# Editing a minibinder against an NTF2 family protein

The target was a nuclear transport factor 2 (NTF2) family protein from Streptomycetaceae. Its site combined helices, strands and loops, mixing hydrophobic side chains with charged ones.

Target sequence: MSHEQQRSAVEVFQRFLEASVNNDWDAVADSYAEDVVVEIPFAPPGVPVATRGREVLRARFHGAAGIRRFTGSSDVVITRSDDPEVIFAEYQLLGAAVATGKAFASRYVMRLTVRDGLIVHSRDYSNPIATAVALDRVPELLAALTNNQGSQGGQGDQG

Starting binder: MSQSELLDMLIELLEKTGNFEDAMEEFKKIMKKYNEENGGDDEDVEEEIKNAERIFILYLLMYP

Predicted starting complex, target first:
Amino acid sequence: MSHEQQRSAVEVFQRFLEASVNNDWDAVADSYAEDVVVEIPFAPPGVPVATRGREVLRARFHGAAGIRRFTGSSDVVITRSDDPEVIFAEYQLLGAAVATGKAFASRYVMRLTVRDGLIVHSRDYSNPIATAVALDRVPELLAALTNNQGSQGGQGDQG
Amino acid sequence: MSQSELLDMLIELLEKTGNFEDAMEEFKKIMKKYNEENGGDDEDVEEEIKNAERIFILYLLMYP
Repeated sequence: MSHEQQRSAVEVFQRFLEASVNNDWDAVADSYAEDVVVEIPFAPPGVPVATRGREVLRARFHGAAGIRRFTGSSDVVITRSDDPEVIFAEYQLLGAAVATGKAFASRYVMRLTVRDGLIVHSRDYSNPIATAVALDRVPELLAALTNNQGSQGGQGDQG
Repeated sequence: MSQSELLDMLIELLEKTGNFEDAMEEFKKIMKKYNEENGGDDEDVEEEIKNAERIFILYLLMYP
């Protein structure tokens, strides 16, 4: 009886994942509340650890679509918490780089908070080294790391 | 401009243009125009653009 009232956190995640593997970026964005906060706790230097707003995310999803497309998912494990609004999802996304057609896989852990059938907060955990290797972006990651070494007082290049 | 300010510019341009290539094209025009108006070094602005693009690509790819 209670299972049929509104979409659960599990159902919201499942719809998010399906939309992602279908490259339906508007459906992915519409999984989020208008004022959502998304955190990337393992973001590399130079990339913000938090992003706010469904429309900012929509633009990001469309921007990323020019670089890679998804083709499927695997290894999906969903873990419920004591709070019915909060779940953890582990999963792998399979895809290809747009420019080369080269296949890649990326693995994630996602902590979701869902209210009224929408994601209001998420923490997206991934390995930025693995992502950079998978998408041939190691030079970009190295540039981020080297550009930020000198920012702590301007003395990085002397050491 | 700081690296975070340049990324914020690119994010805003992405919202307005709707895709990576148009956002980058507009960003380059803005940066080169500002450089010309302020008598800056062309090689410095090209490197600044390259660095901003690299961070922008990472920003786009760190989400699922």

The 64-residue binder met this site mainly through helix 3 and the short tail after it, with further contacts from helix 1. Each candidate carried one edit and was compared with the parent sequence, the best design up to that point. All structures and binding outcomes here were computed, not measured.

## Candidate 1: L61->Y

L61, in the binder's helix 3, packed against the target's I67 and L135. L61->Y was predicted to weaken binding. Tyrosine kept those neighbors and also reached the target's R68 and T131, so lost contacts did not explain the result. A bulky ring with a polar tip may have suited this hydrophobic spot less well.

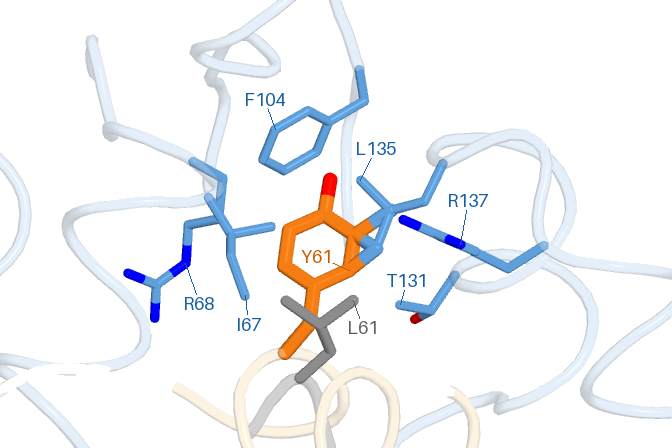
L61->Y near target I67, R68, T131 and L135, with the old side chain gray, the new one orange and target residues blue. The close-ups each come from a single predicted structure, whose polar contacts are dashed; some don't hold up in repeat predictions, and the text doesn't count them.

## Candidate 2: L60->V

The binder's L60, also in helix 3, lay against the target's R60, G63, A64 and I67. Carrying L60->V, the binder was severely impaired in predicted binding. Valine made a backbone hydrogen bond to R60 but lost G63 and I67. Glycine and alanine leave a shallow surface on a helix, and valine was probably too short to cover it.

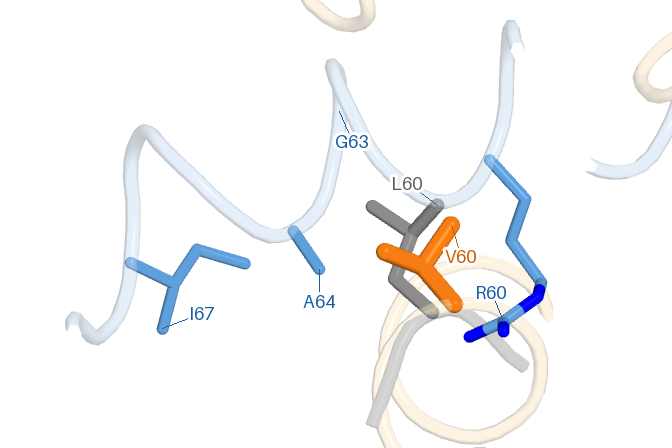
L60->V beside target R60, G63, A64 and I67.

## Candidate 3: L61->A

This edit shortened the leucine that rested on the target's I67 and L135. The L61->A variant, set against the parent sequence, was a far weaker binder in the prediction. Alanine only grazed the target's T131 and L135, and binder N51 lost its hydrogen bond to target N147. Removing most of the side chain probably left a hydrophobic gap, costlier than tyrosine's extra bulk.

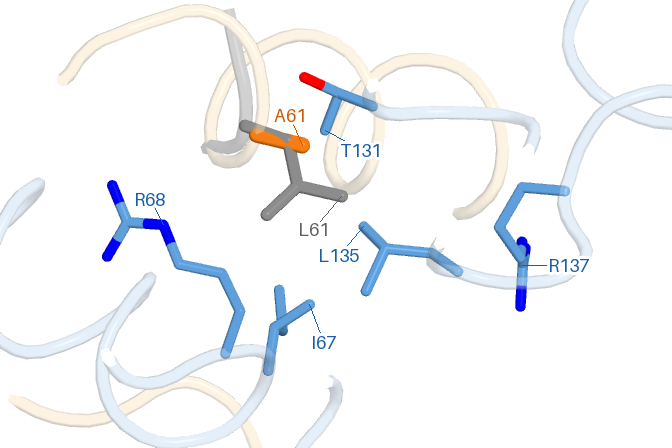
L61->A with target I67, T131 and L135.

## Candidate 4: L58->K

L58, in the binder's helix 3, packed on the target's E140 and L141. In models of the complex, the L58->K variant bound much less favorably than the parent sequence. Lysine lost both contacts and merely brushed the target's V47. Although a glutamate was nearby, no salt bridge appeared, suggesting that this position depended on nonpolar packing.

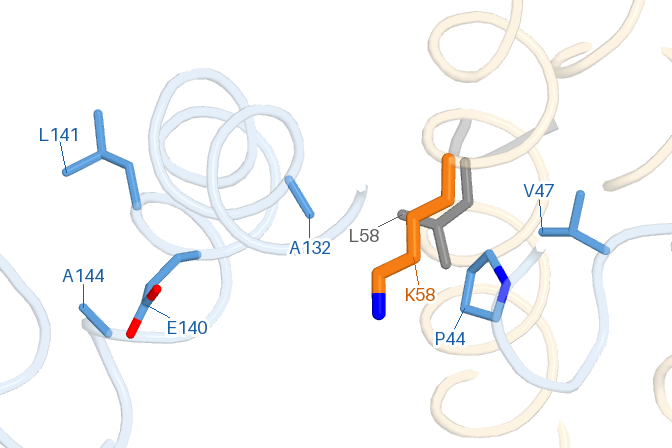
L58->K among target V47, E140 and L141.

## Candidate 5: P64->F

The binder's last residue, P64, touched the target's Y108 and D124 and made a backbone hydrogen bond to its R68. In mutant P64->F, predicted binding was diminished. Phenylalanine reached a largely aromatic pocket including the target's F16, W25, F61 and F70, but gave up the hydrogen bond and D124. That bond and proline's rigidity may have been worth more than the added packing.

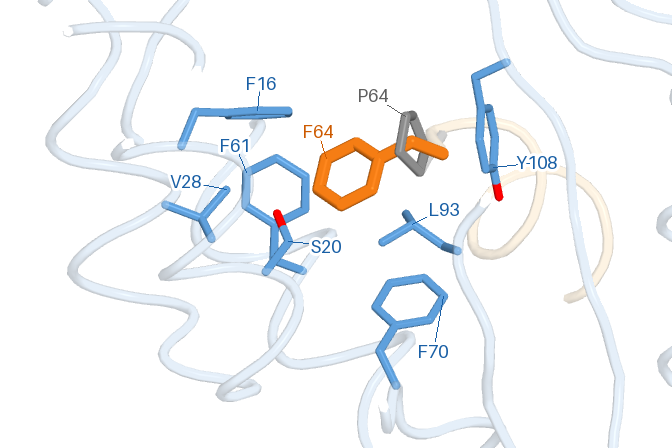
P64->F among target F16, F61, F70, L93 and Y108.

## Candidate 6: L60->M

This edit placed an unbranched side chain where leucine covered the target's R60, G63, A64 and I67. With L60->M, computed binding came out weaker than for the parent sequence. Methionine kept all but I67. Its length may explain why it cost less than valine, while its flexibility probably made it a looser fit than leucine.

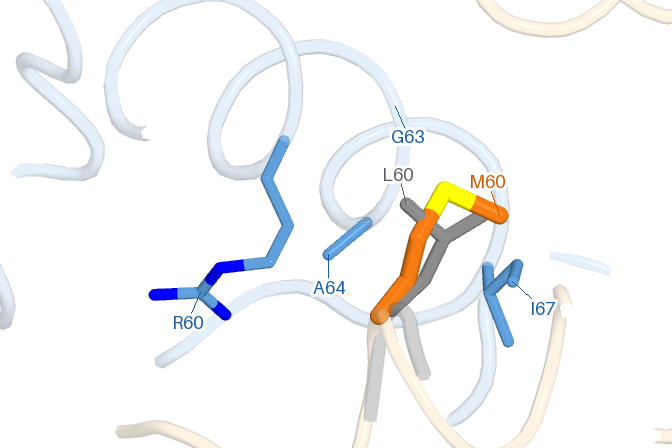
L60->M against target R60, G63, A64 and I67.

## Candidate 7: L14->R

L14, in the binder's helix 1, rested on the target's A59 and G63. L14->R was predicted to weaken binding sharply. The variant could not be placed on the target with confidence, so its contacts were unknown. A long, charged side chain may have been hard to accommodate against such a close, nonpolar surface.

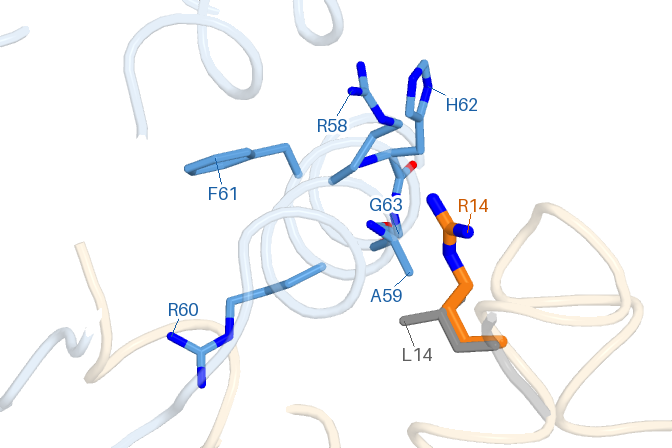
L14->R, laid onto the parent's pose, near target A59, R60 and G63.

## Candidate 8: Y59->W

Y59, in the binder's helix 3, packed only on the target's R60. Carrying Y59->W, the binder was improved in predicted binding. Tryptophan kept R60, added the target's V47, P48 and V56, and hydrogen-bonded to its T51. Binder L58 also gained target V47. The larger ring system probably bridged the target's loop and helix while offering its NH to a polar partner. This candidate became the parent sequence.

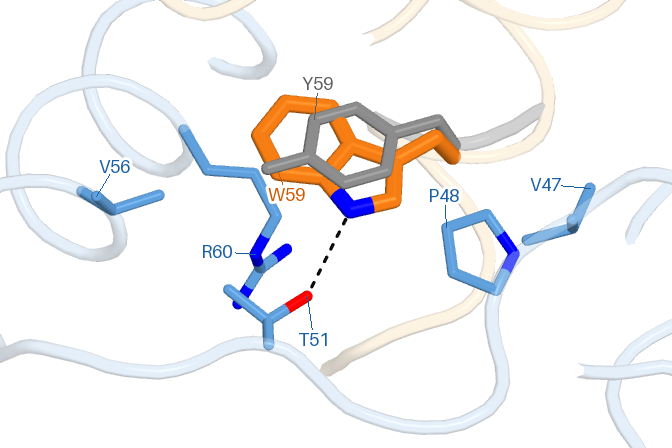
Y59->W with target V47, P48, T51, V56 and R60.

## Candidate 9: L58->F

In the new parent, binder L58 touched the target's V47, E140 and L141. The L58->F variant, set against the parent sequence, was predicted to be a weaker binder. Phenylalanine traded V47 for the target's P44 and P128, while binder M62 lost target T131 and gained I40. The ring may have crowded its neighbors, though staying hydrophobic apparently cost less than lysine had.

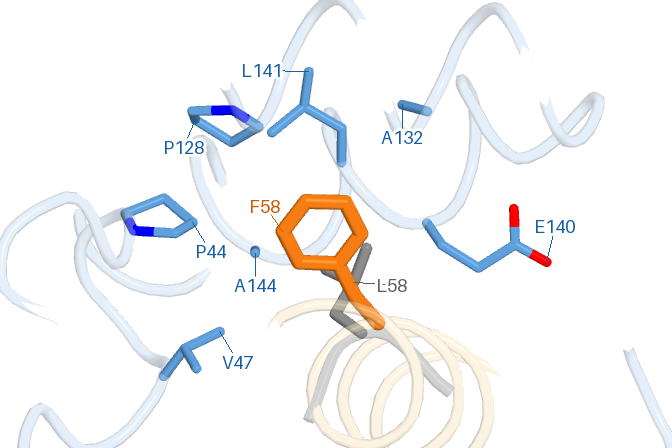
L58->F among target P44, V47, P128, E140 and L141.

## Candidate 10: L60->V

Alongside W59, binder L60 packed on the target's R60, G63 and A64 and made a backbone hydrogen bond to R60. In the modelled complex, the L60->V variant bound far less favorably than the parent sequence. Valine kept the hydrogen bond but packed only on A64, and binder L14 lost target G63. As before, valine seemed to lack the necessary reach.

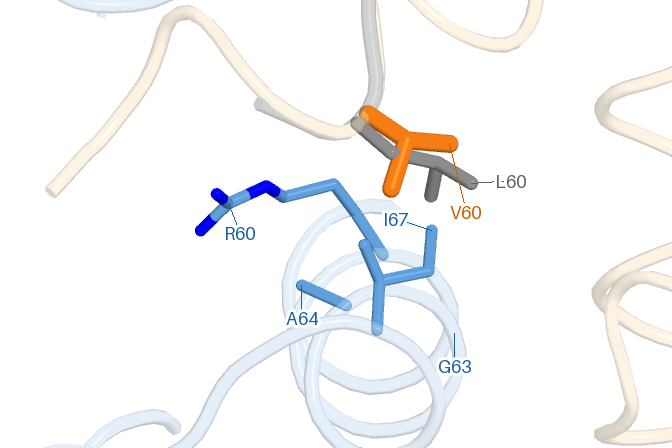
L60->V in the W59 binder, beside target R60, G63 and A64.

## Candidate 11: I55->N

I55, in the binder's helix 3, sat between the target's G46 and A144. Mutant I55->N showed diminished binding in the prediction. Asparagine retained G46 but lost A144, and binder N51's hydrogen bond to target N147 disappeared. A polar amide was probably a poor substitute for isoleucine between these small, nonpolar residues.

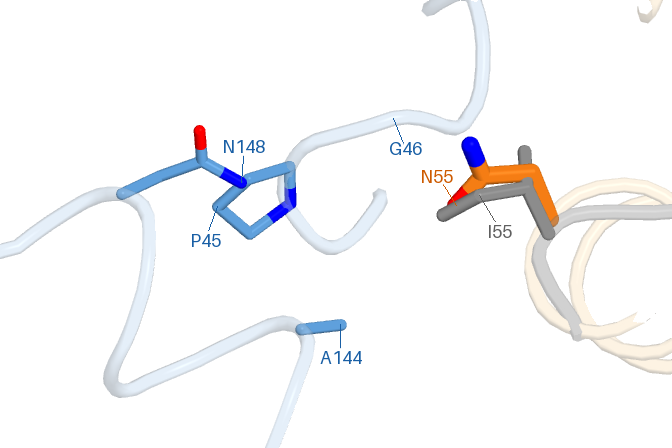
I55->N near target G46 and A144.

## Candidate 12: L60->Q

This edit put an amide where leucine lay over the target's R60, G63 and A64. With L60->Q, predicted binding came out much weaker than for the parent sequence. Glutamine exchanged packing on A64 for a hydrogen bond to its backbone, and binder L14 and E15 lost target G63 and A59, respectively. The new bond probably could not repay the cost of burying a polar group.

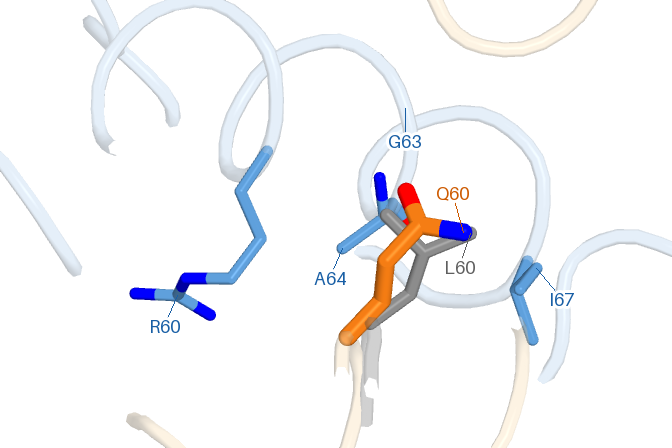
L60->Q against target R60, G63 and A64.

## Candidate 13: L60->K

Here a charged residue replaced the same leucine on the target's R60, G63 and A64. L60->K weakened predicted binding. Lysine kept all of these contacts, although binder L14 and E15 lost the same partners as with glutamine. Its long hydrocarbon stem may have partly imitated leucine, as methionine seemed to, which would explain a smaller loss than with valine or glutamine.

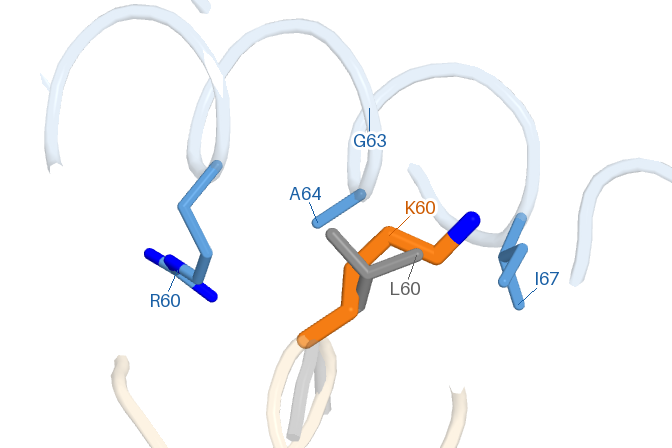
L60->K beside target R60, G63 and A64.

## Candidate 14: L14->I

This edit moved the branch point of the helix 1 leucine that touched the target's A59 and G63. Carrying L14->I, the binder was impaired in computed binding. Isoleucine reached only A59, and neighboring binder E15 lost that residue. Shape seemed to matter as well as hydrophobicity, since branching next to the backbone probably kept the side chain from extending to G63.

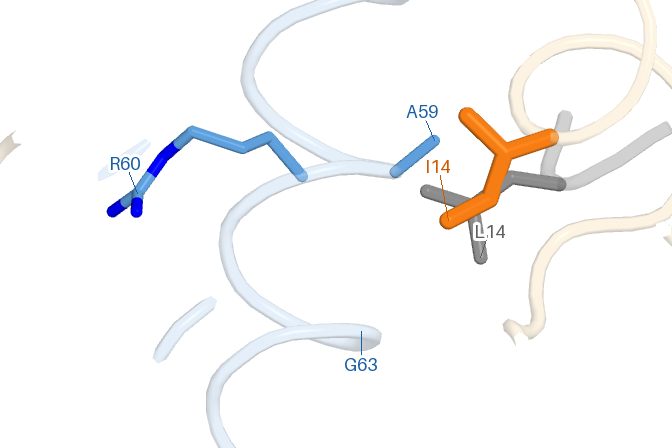
L14->I near target A59, R60 and G63.

## Candidate 15: G18->M

G18, in the loop after the binder's helix 1, made only glancing contact with the target's H62. The G18->M variant, set against the parent sequence, was predicted to be a stronger binder. Methionine packed on the target's R58, A59 and H62, and binder F20 gained target G63. A flexible nonpolar side chain probably covered helix surface that glycine had left bare. This candidate became the parent sequence.

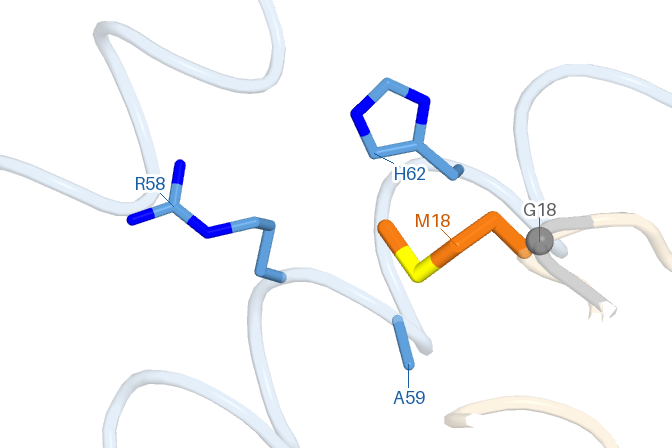
G18->M with target R58, A59 and H62.

## Candidate 16: S2->R

S2, near the binder's N terminus, had no lasting contact with the target. In models of the complex, the S2->R variant bound about as favorably as the parent sequence. Arginine likewise found no stable partner, which likely explained the neutral result, although distant binder P64 lost its hydrogen bond to target R68. The edit was not kept.

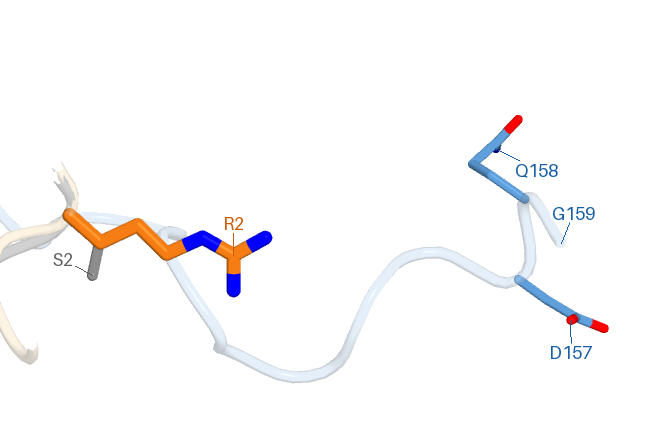
S2->R with target D157, Q158 and G159.

## The resulting design

The best design was candidate 15, carrying Y59->W and G18->M. It was predicted to bind far better than the starting binder, with a confidently modelled interface.

Final binder: MSQSELLDMLIELLEKTMNFEDAMEEFKKIMKKYNEENGGDDEDVEEEIKNAERIFILWLLMYP

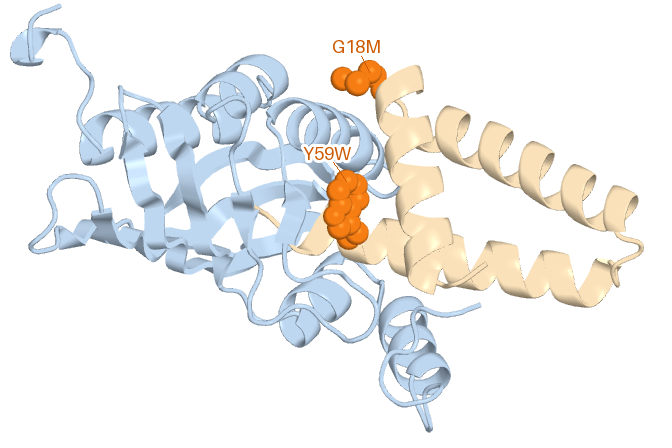
The final complex, with the target pale blue, the binder pale orange and the side chains that differ from the start as orange spheres.

## What this target wants from a binder

The predictions favored a closely fitted hydrophobic face on binder helix 3. Leucine was preferred at position 58 against the target's V47, E140 and L141, at 60 over its R60, G63 and A64, and at 61 against its I67 and L135. Position 55 favored isoleucine over a polar amide. Position 59 favored tryptophan, which combined broad packing with a hydrogen bond to target T51. In the tail, binder P64 was preferred to a large aromatic residue, while M62 and Y63 made extensive contacts but were never edited.

The predictions also favored covering the target helix from R58 to G63, using leucine at binder position 14 and methionine at 18. They disfavored shortening the interface leucines, moving their branch point, or replacing them with rings, methionine, or polar or charged groups. Extra contacts alone did not ensure better predicted binding: both gains came from enlarging a residue that had touched little, next to target surface it could then cover.